Q: The target is PssE from Altererythrobacter: MILVTVGTQLPFDRLVQAMDAIQPGLGIEVIAQNWTGSYQPQNIAVQERFGPAEFEQLARHAALIVAHAGIGSVLTARRLGKPIVLMPRTAGFGEHRSDHQLATARKLVGKPGVFIAMDEAELPGAIAKGLAAGDISTAENRGARQLVDAVAEFIHEGGTR

The starting minibinder is: SKDELFDIAFELADYSVINYPYLFDEARSMIETLLALEEKGAPESSYEKVIKRFLEIVLKAAQ

Computed backbone of the complex, before any changes:
Amino acid sequence: MILVTVGTQLPFDRLVQAMDAIQPGLGIEVIAQNWTGSYQPQNIAVQERFGPAEFEQLARHAALIVAHAGIGSVLTARRLGKPIVLMPRTAGFGEHRSDHQLATARKLVGKPGVFIAMDEAELPGAIAKGLAAGDISTAENRGARQLVDAVAEFIHEGGTR
Amino acid sequence: SKDELFDIAFELADYSVINYPYLFDEARSMIETLLALEEKGAPESSYEKVIKRFLEIVLKAAQ
């Protein structure tokens, strides 16, 4: 199944509606956490929110996470080793006060397991890429301790004074 | 560069949420702060301070 989340601060009906329209062509179960969204889907299941344990279980069983471009959703997917598709909210649609999610999405282009759909037209392609990528291997973290040590050396050497 | 500092910070956050899940909020806060600094055109030294603070938390967790 695919887990869709819009976070717990603002609705994101454009994403939920797009996933509802896409679902029949995918043939994969879609479960959406839609917060206070008012769109009533015909092809996907929706729930306002999940408890933390239930959300984690859904995310662990998901083949793909599709989300608003929030850092919390990104880090959740990274922690669980899941591929994630991000669609940013835009101020132009009244979905947010600013376009900071667009900026977030742009900074994440090219990150392993992160796929960007700038709008609903790009969602089918990004979903296909995310499903094809599969779960992120924990082997990608084998050098992470060396990274922490290298960052520590970089910051500690912030001048030879 | 600022881009290199952001990439390093993201890798640090990624490592941290996998290995120290209880630092999730701190990792998220670091990345969100860097994004805000970028929007304001802050200098690289501001990025380094934010990353250093979180790195100290991670190093304590690794002990």

A: The structures and binding effects here are model predictions, so experiments might show something different.

Q: The first step combines F6Q, I18K and E39K. In binder helix 1, F6 rests on target K107, and I18 grazes target R78, R79 and N141. In helix 2, E39 grazes target H100 and A103. How's predicted binding affected?

A: Very negatively, so the start remains the parent sequence. K18 settles against target R79, but Q6 only brushes target K107, and K39 target S98. Binder F10 and Y15 lose target V74 and V148, respectively. No single edit can be blamed.

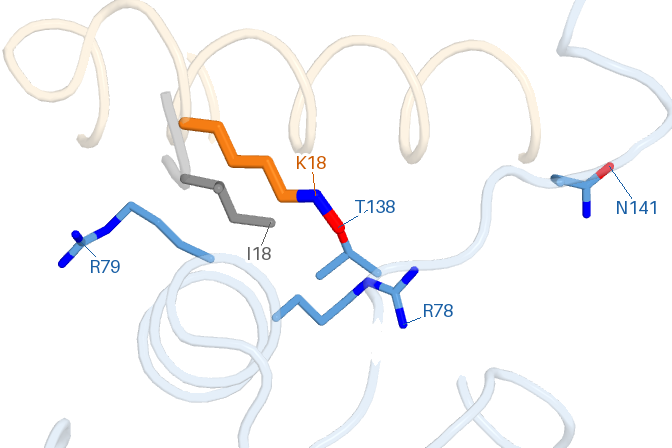
I18K near target R78, R79, T138 and N141, with the old side chain gray, the new one orange and target residues blue. Only one of the repeated predictions is pictured each time, with dashes for its possible hydrogen bonds; the text counts only contacts that most of the models share.

Q: L35Q changes a helix 2 leucine lying against target I71, T104 and K107. The variant and the parent sequence bind about equally: true or false?

A: False; the variant is predicted to bind worse and is dropped. Q35 only skims target I71 and T104, and binder R28 and E32 lose target I71. Polar glutamine probably suits this largely nonpolar patch less well than leucine.

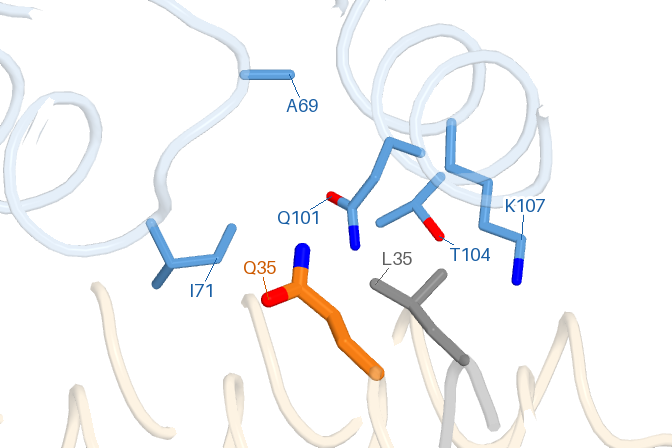
L35Q with target A69, I71, Q101, T104 and K107.

Q: L35H replaces the same leucine, alongside E11I in helix 1 and K52M in helix 3. E11 touches target L147, and K52 target I155. Does this help or hurt?

A: It hurts predicted binding badly, and the parent sequence stays. I11 and M52 keep those partners, while H35 trades leucine's packing for a hydrogen bond to target T104. Binder F10 shifts from target V74 and K111 to I71 and K107. Losing the leucine may again be costly, though the edits aren't separated.

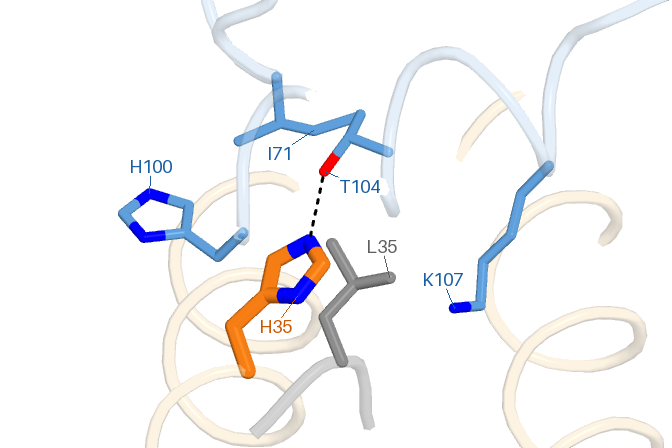
L35H with target I71, H100, T104 and K107.

Q: Next come F10D, Y20D and F24M. F10 in helix 1 contacts target V74, L108 and K111, loop residue Y20 has no steady partner, and F24 in helix 2 covers target G72, L75 and T76. Is this expected to enhance or reduce affinity?

A: It's expected to reduce it greatly, so none is kept. The variant can't be placed on the target with confidence, leaving its contacts unknown. Removing two aromatic rings from the interface, one for a charge, plausibly costs hydrophobic packing.

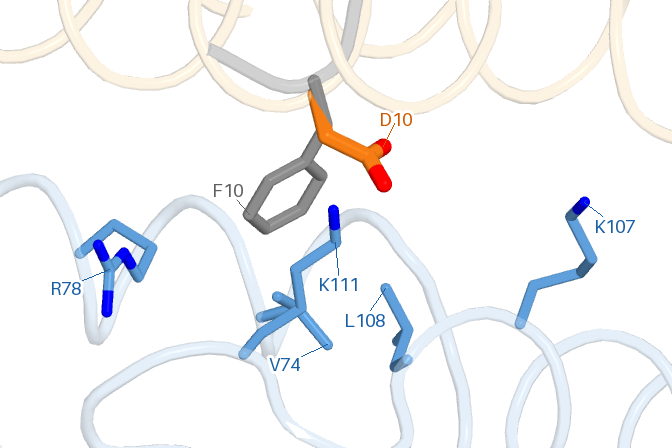
F10D, overlaid on the parent sequence's pose, with target V74, R78, K107, L108 and K111.

Q: E39S shortens the binder glutamate that grazes target H100 and A103. Does it enhance binding?

A: No, predicted binding is essentially unaltered, and E39 stays. Serine makes no lasting contact, suggesting that the light touch contributes little here.

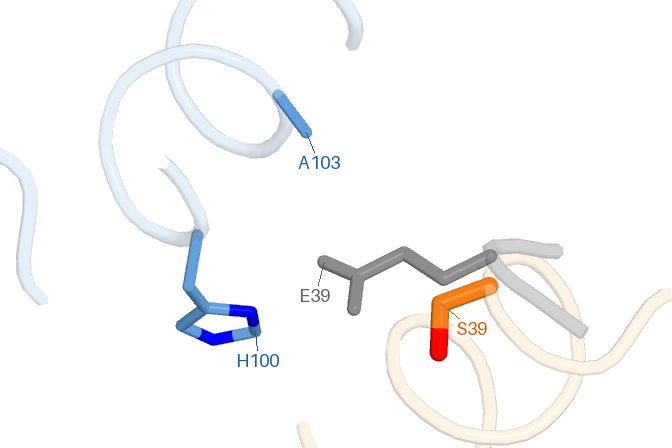
E39S with target H100 and A103.

Q: E4R reverses the charge of a helix 1 residue with no steady target partner. How's binding affected?

A: Positively, in the prediction, so E4R enters the parent sequence. R4 lies against target F154, and binder F6 gains target L108. Arginine's long chain and flat, positive tip may suit the aromatic ring.

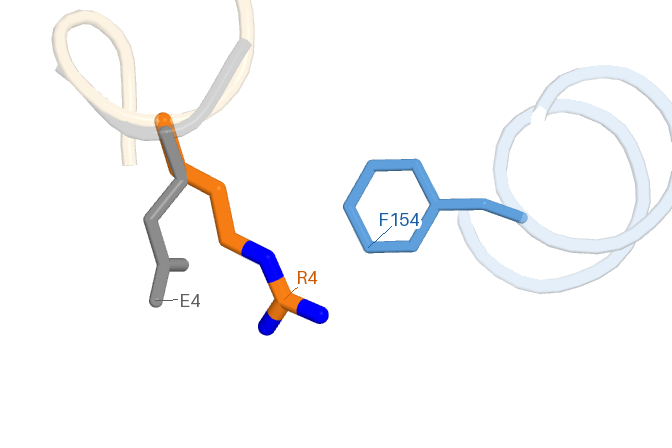
E4R with target F154.

Q: A62E replaces a helix 3 alanine that just reaches target R145. Binding stays about equal: true or false?

A: True, as modelled, so A62 stays. E62 meets target A144, and binder L55 gains target V148, but binder E11 and Y15 lose target L147 and V148, respectively. The changes may cancel.

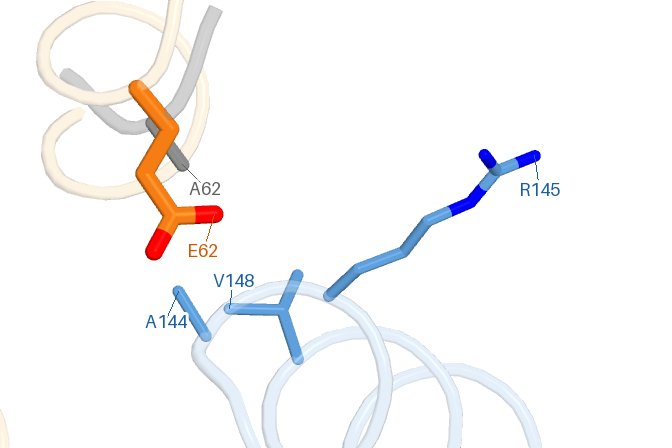
A62E with target A144, R145 and V148.

Q: F6M removes the binder ring resting on target K107 and L108. Does it help or hurt?

A: Neither, by prediction, and F6 stays. M6 has no steady contact, binder F10 loses target V74 and K111, and the salt bridge to target K111 passes from binder D7 to D14. The contacts don't explain why these losses are tolerated.

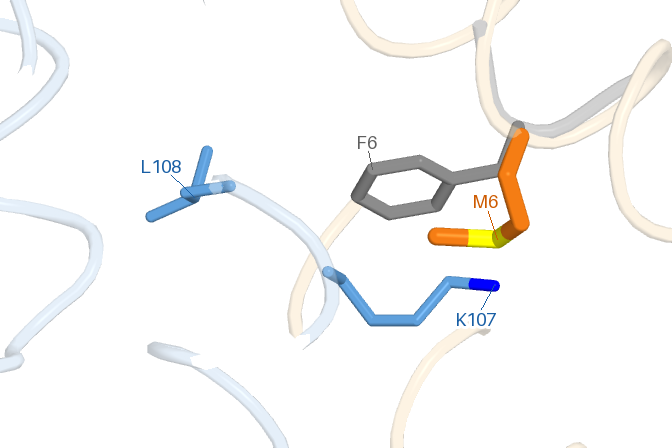
F6M with target K107 and L108.

Q: Now take R4D, L5I and A27Y. R4 and L5 in helix 1 both touch target F154, while A27 in helix 2 brushes target L75. Is this expected to enhance or reduce affinity?

A: It's expected to reduce it sharply, so the parent sequence stands. D4 still touches target F154, I5 loses it, and Y27 gets little more of target L75 despite its bulk. Binder F6, E11 and Y15 also lose packing. An acid at position 4 may undo arginine's benefit, but the other edits could matter as much.

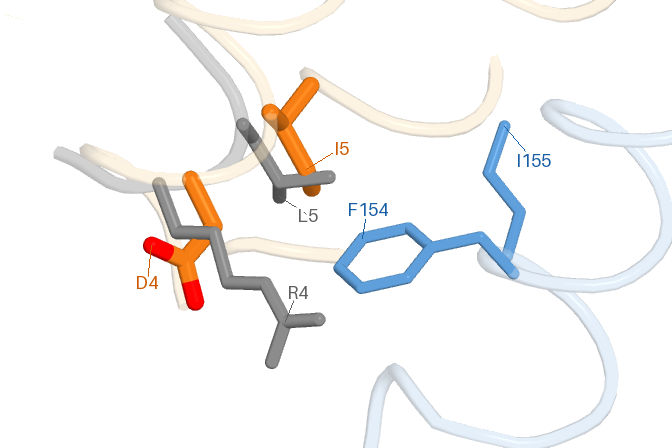
R4D and L5I with target F154 and I155.

Q: This step brings R4W, F10W and I51W. R4 touches target F154, F10 sits among target V74, R78, L108 and K111, and I51 in helix 3 meets target I155. Does the variant enhance binding?

A: No, computed binding is about the same, and it isn't kept. W4 moves to target R161, W10 exchanges target R78 for L75, and W51 adds target V151. There seems to be room for larger rings, with no net benefit from this combination.

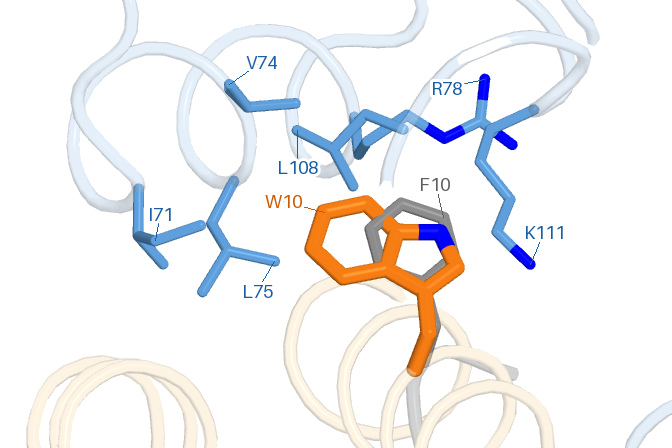
F10W with target I71, V74, L75, R78, L108 and K111.

Q: How's binding affected by R4H, I8P and K52L? R4 touches target F154, I8 in helix 1 touches target V151 and F154, and K52 leans on target I155.

A: It isn't, really, in the prediction, so nothing carries forward. H4 and P8 lose steady contact, while L52 keeps target I155. Proline also tends to disrupt helices, and the contacts don't explain this tolerance.

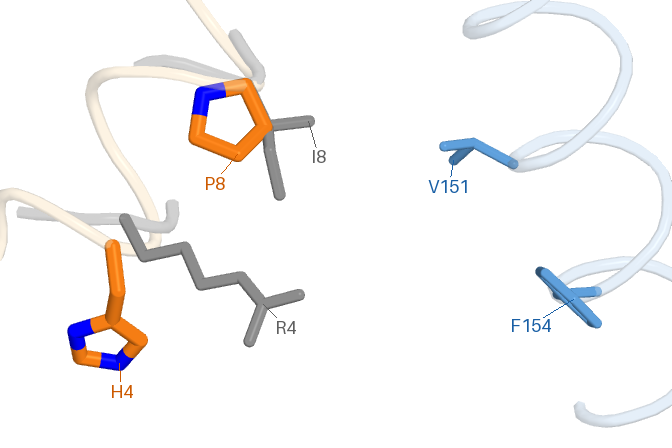
I8P and R4H with target V151 and F154.

Q: Consider D14S, I31M and E38D. D14 in helix 1 forms a salt bridge with target R78. In helix 2, I31 touches target I71, and E38 pairs with target K107. The variant and the parent sequence bind about equally: true or false?

A: False; the variant is predicted to bind better and becomes the parent sequence. S14 touches target R78 without the bridge, M31 stays on target I71, and D38 keeps the bridge to target K107. Binder I18 gains target R78 and binder E39 gains target A103, though binder R28 loses target I71. A smaller residue 14 may let its neighbours pack better, but this step alone can't assign credit.

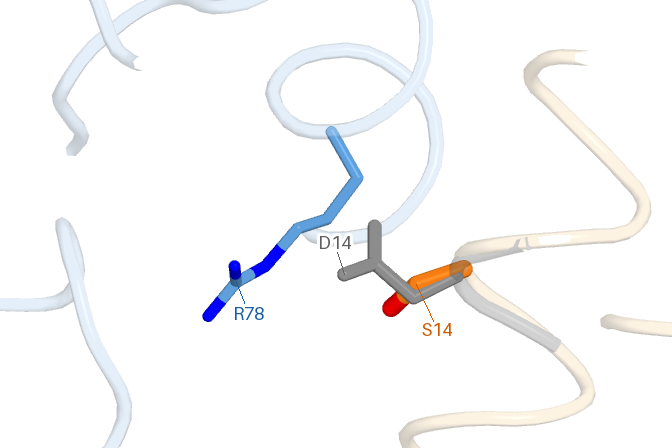
D14S with target R78.

Q: S14D puts aspartate back where the binder's serine touches target R78. Does that help or hurt?

A: It hurts predicted binding, so S14 stays. The salt bridge returns, yet binder I18 loses target R78 and binder F24 loses target G72. This isolates serine as preferable in this background, perhaps because the bridge doesn't repay the cost of stripping water from aspartate.

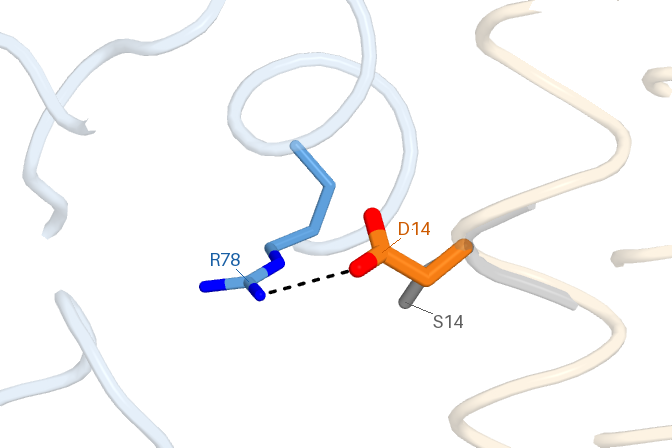
S14D with target R78.

Q: E56D shortens a helix 3 residue with no steady target contact. Is it expected to enhance or reduce affinity?

A: It's expected to do neither, and E56 stays. D56 also lacks a partner. The same binder I18 and F24 contacts disappear as with S14D, so those losses alone probably don't explain that result.

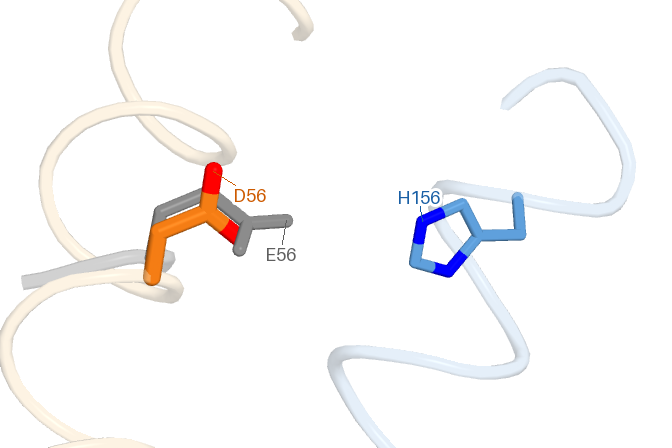
E56D with target H156.

Q: Binder E39 now hydrogen-bonds to target H100 and lies against both it and target A103. Does E39Y enhance binding?

A: No, modelled binding is about unchanged, so E39 remains. Tyrosine keeps both packing partners without the hydrogen bond, suggesting that the bond is dispensable.

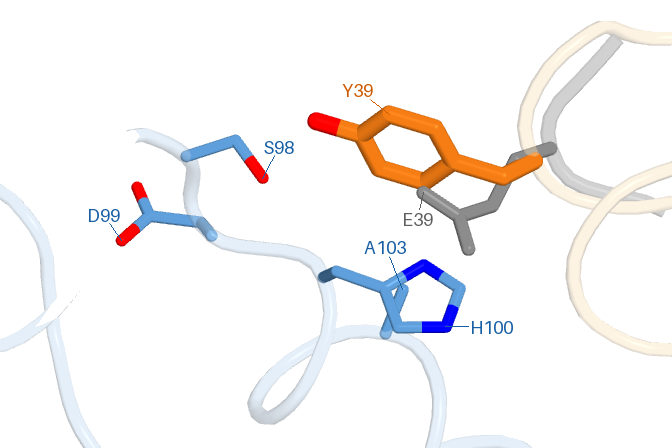
E39Y with target S98, D99, H100 and A103.

Q: F10Q replaces the binder ring among target V74, R78, L108 and K111. How's binding affected?

A: Negatively, by prediction, and F10 stays. Q10 keeps only target K111, and binder F6, I8 and S14 also lose contacts. A polar amide is probably a poor match for the target's valine and leucine.

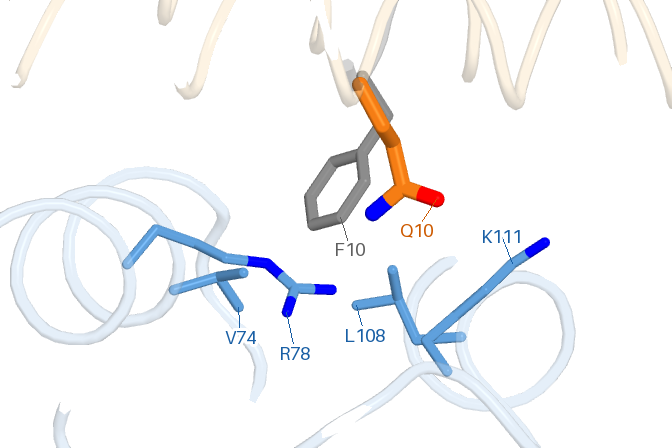
F10Q with target V74, R78, L108 and K111.

Q: Next are S16A, D38A and K52R. S16 in helix 1 has no steady partner, D38 bridges to target K107, and K52 touches target I155. Binding stays about equal: true or false?

A: True, as predicted, and the parent sequence holds. A16 stays unengaged, A38 loses the bridge, and R52 adds a hydrogen bond to the backbone of target I155. The loss and gain may offset each other, or both may be minor.

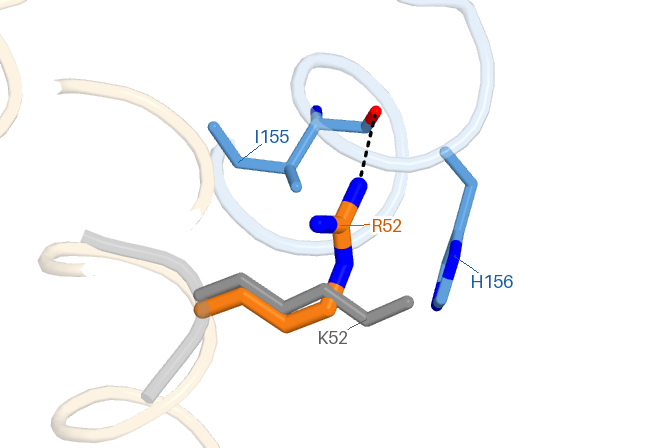
K52R with target I155 and H156.

Q: F10L puts leucine where the binder's phenylalanine meets target V74, R78, L108 and K111. Does it help or hurt?

A: Neither, in the prediction, so F10 is retained. L10 keeps target R78 and K111. Binder F6 gains target K111, and binder S14 hydrogen-bonds to target R78. Like glutamine, leucine loses target V74 and L108, so those contacts alone can't be decisive. Nonpolar character may matter more than the ring.

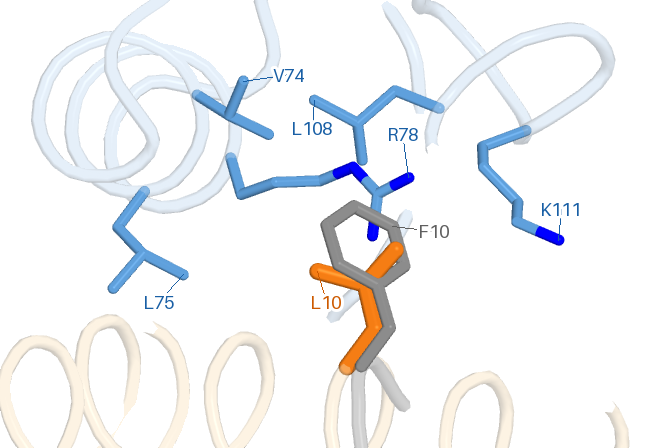
F10L with target V74, L75, R78, L108 and K111.

Q: Which design is best overall?

A: The one carrying E4R, D14S, I31M and E38D. It has a confidently modelled interface and is predicted to bind far better than the start: SKDRLFDIAFELASYSVINYPYLFDEARSMMETLLALDEKGAPESSYEKVIKRFLEIVLKAAQ

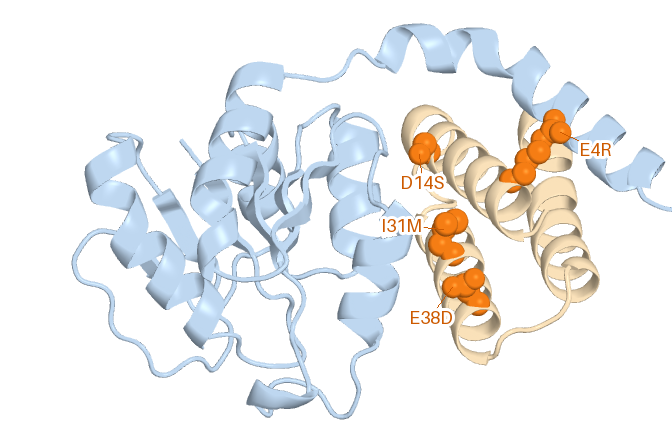
The final complex, with the target pale blue, the binder pale orange and side chains that differ from the start as orange spheres.

Q: What does this target want from a binder?

A: The predictions favor broad, mostly nonpolar packing on two patches. Binder F10, F24, M31 and L35 cover the region around target I71, V74, L75, T104 and L108. Binder R4, L5, I8, Y15, I51 and L55 line the target helix bearing V148, V151, F154 and I155.

Single edits support leucine over glutamine at binder position 35, a sizeable hydrophobic residue at 10, arginine over glutamate at 4, and serine over aspartate at 14. Binder D3, D7 and D38 pair with target K107 or K111, though no edit isolates their worth, and positions 6, 39, 56 and 62 tolerate the single edits tried.

The predictions argue against polar replacements at binder positions 10 and 35, and against acids at 4 and 14, even when aspartate at 14 offers a salt bridge.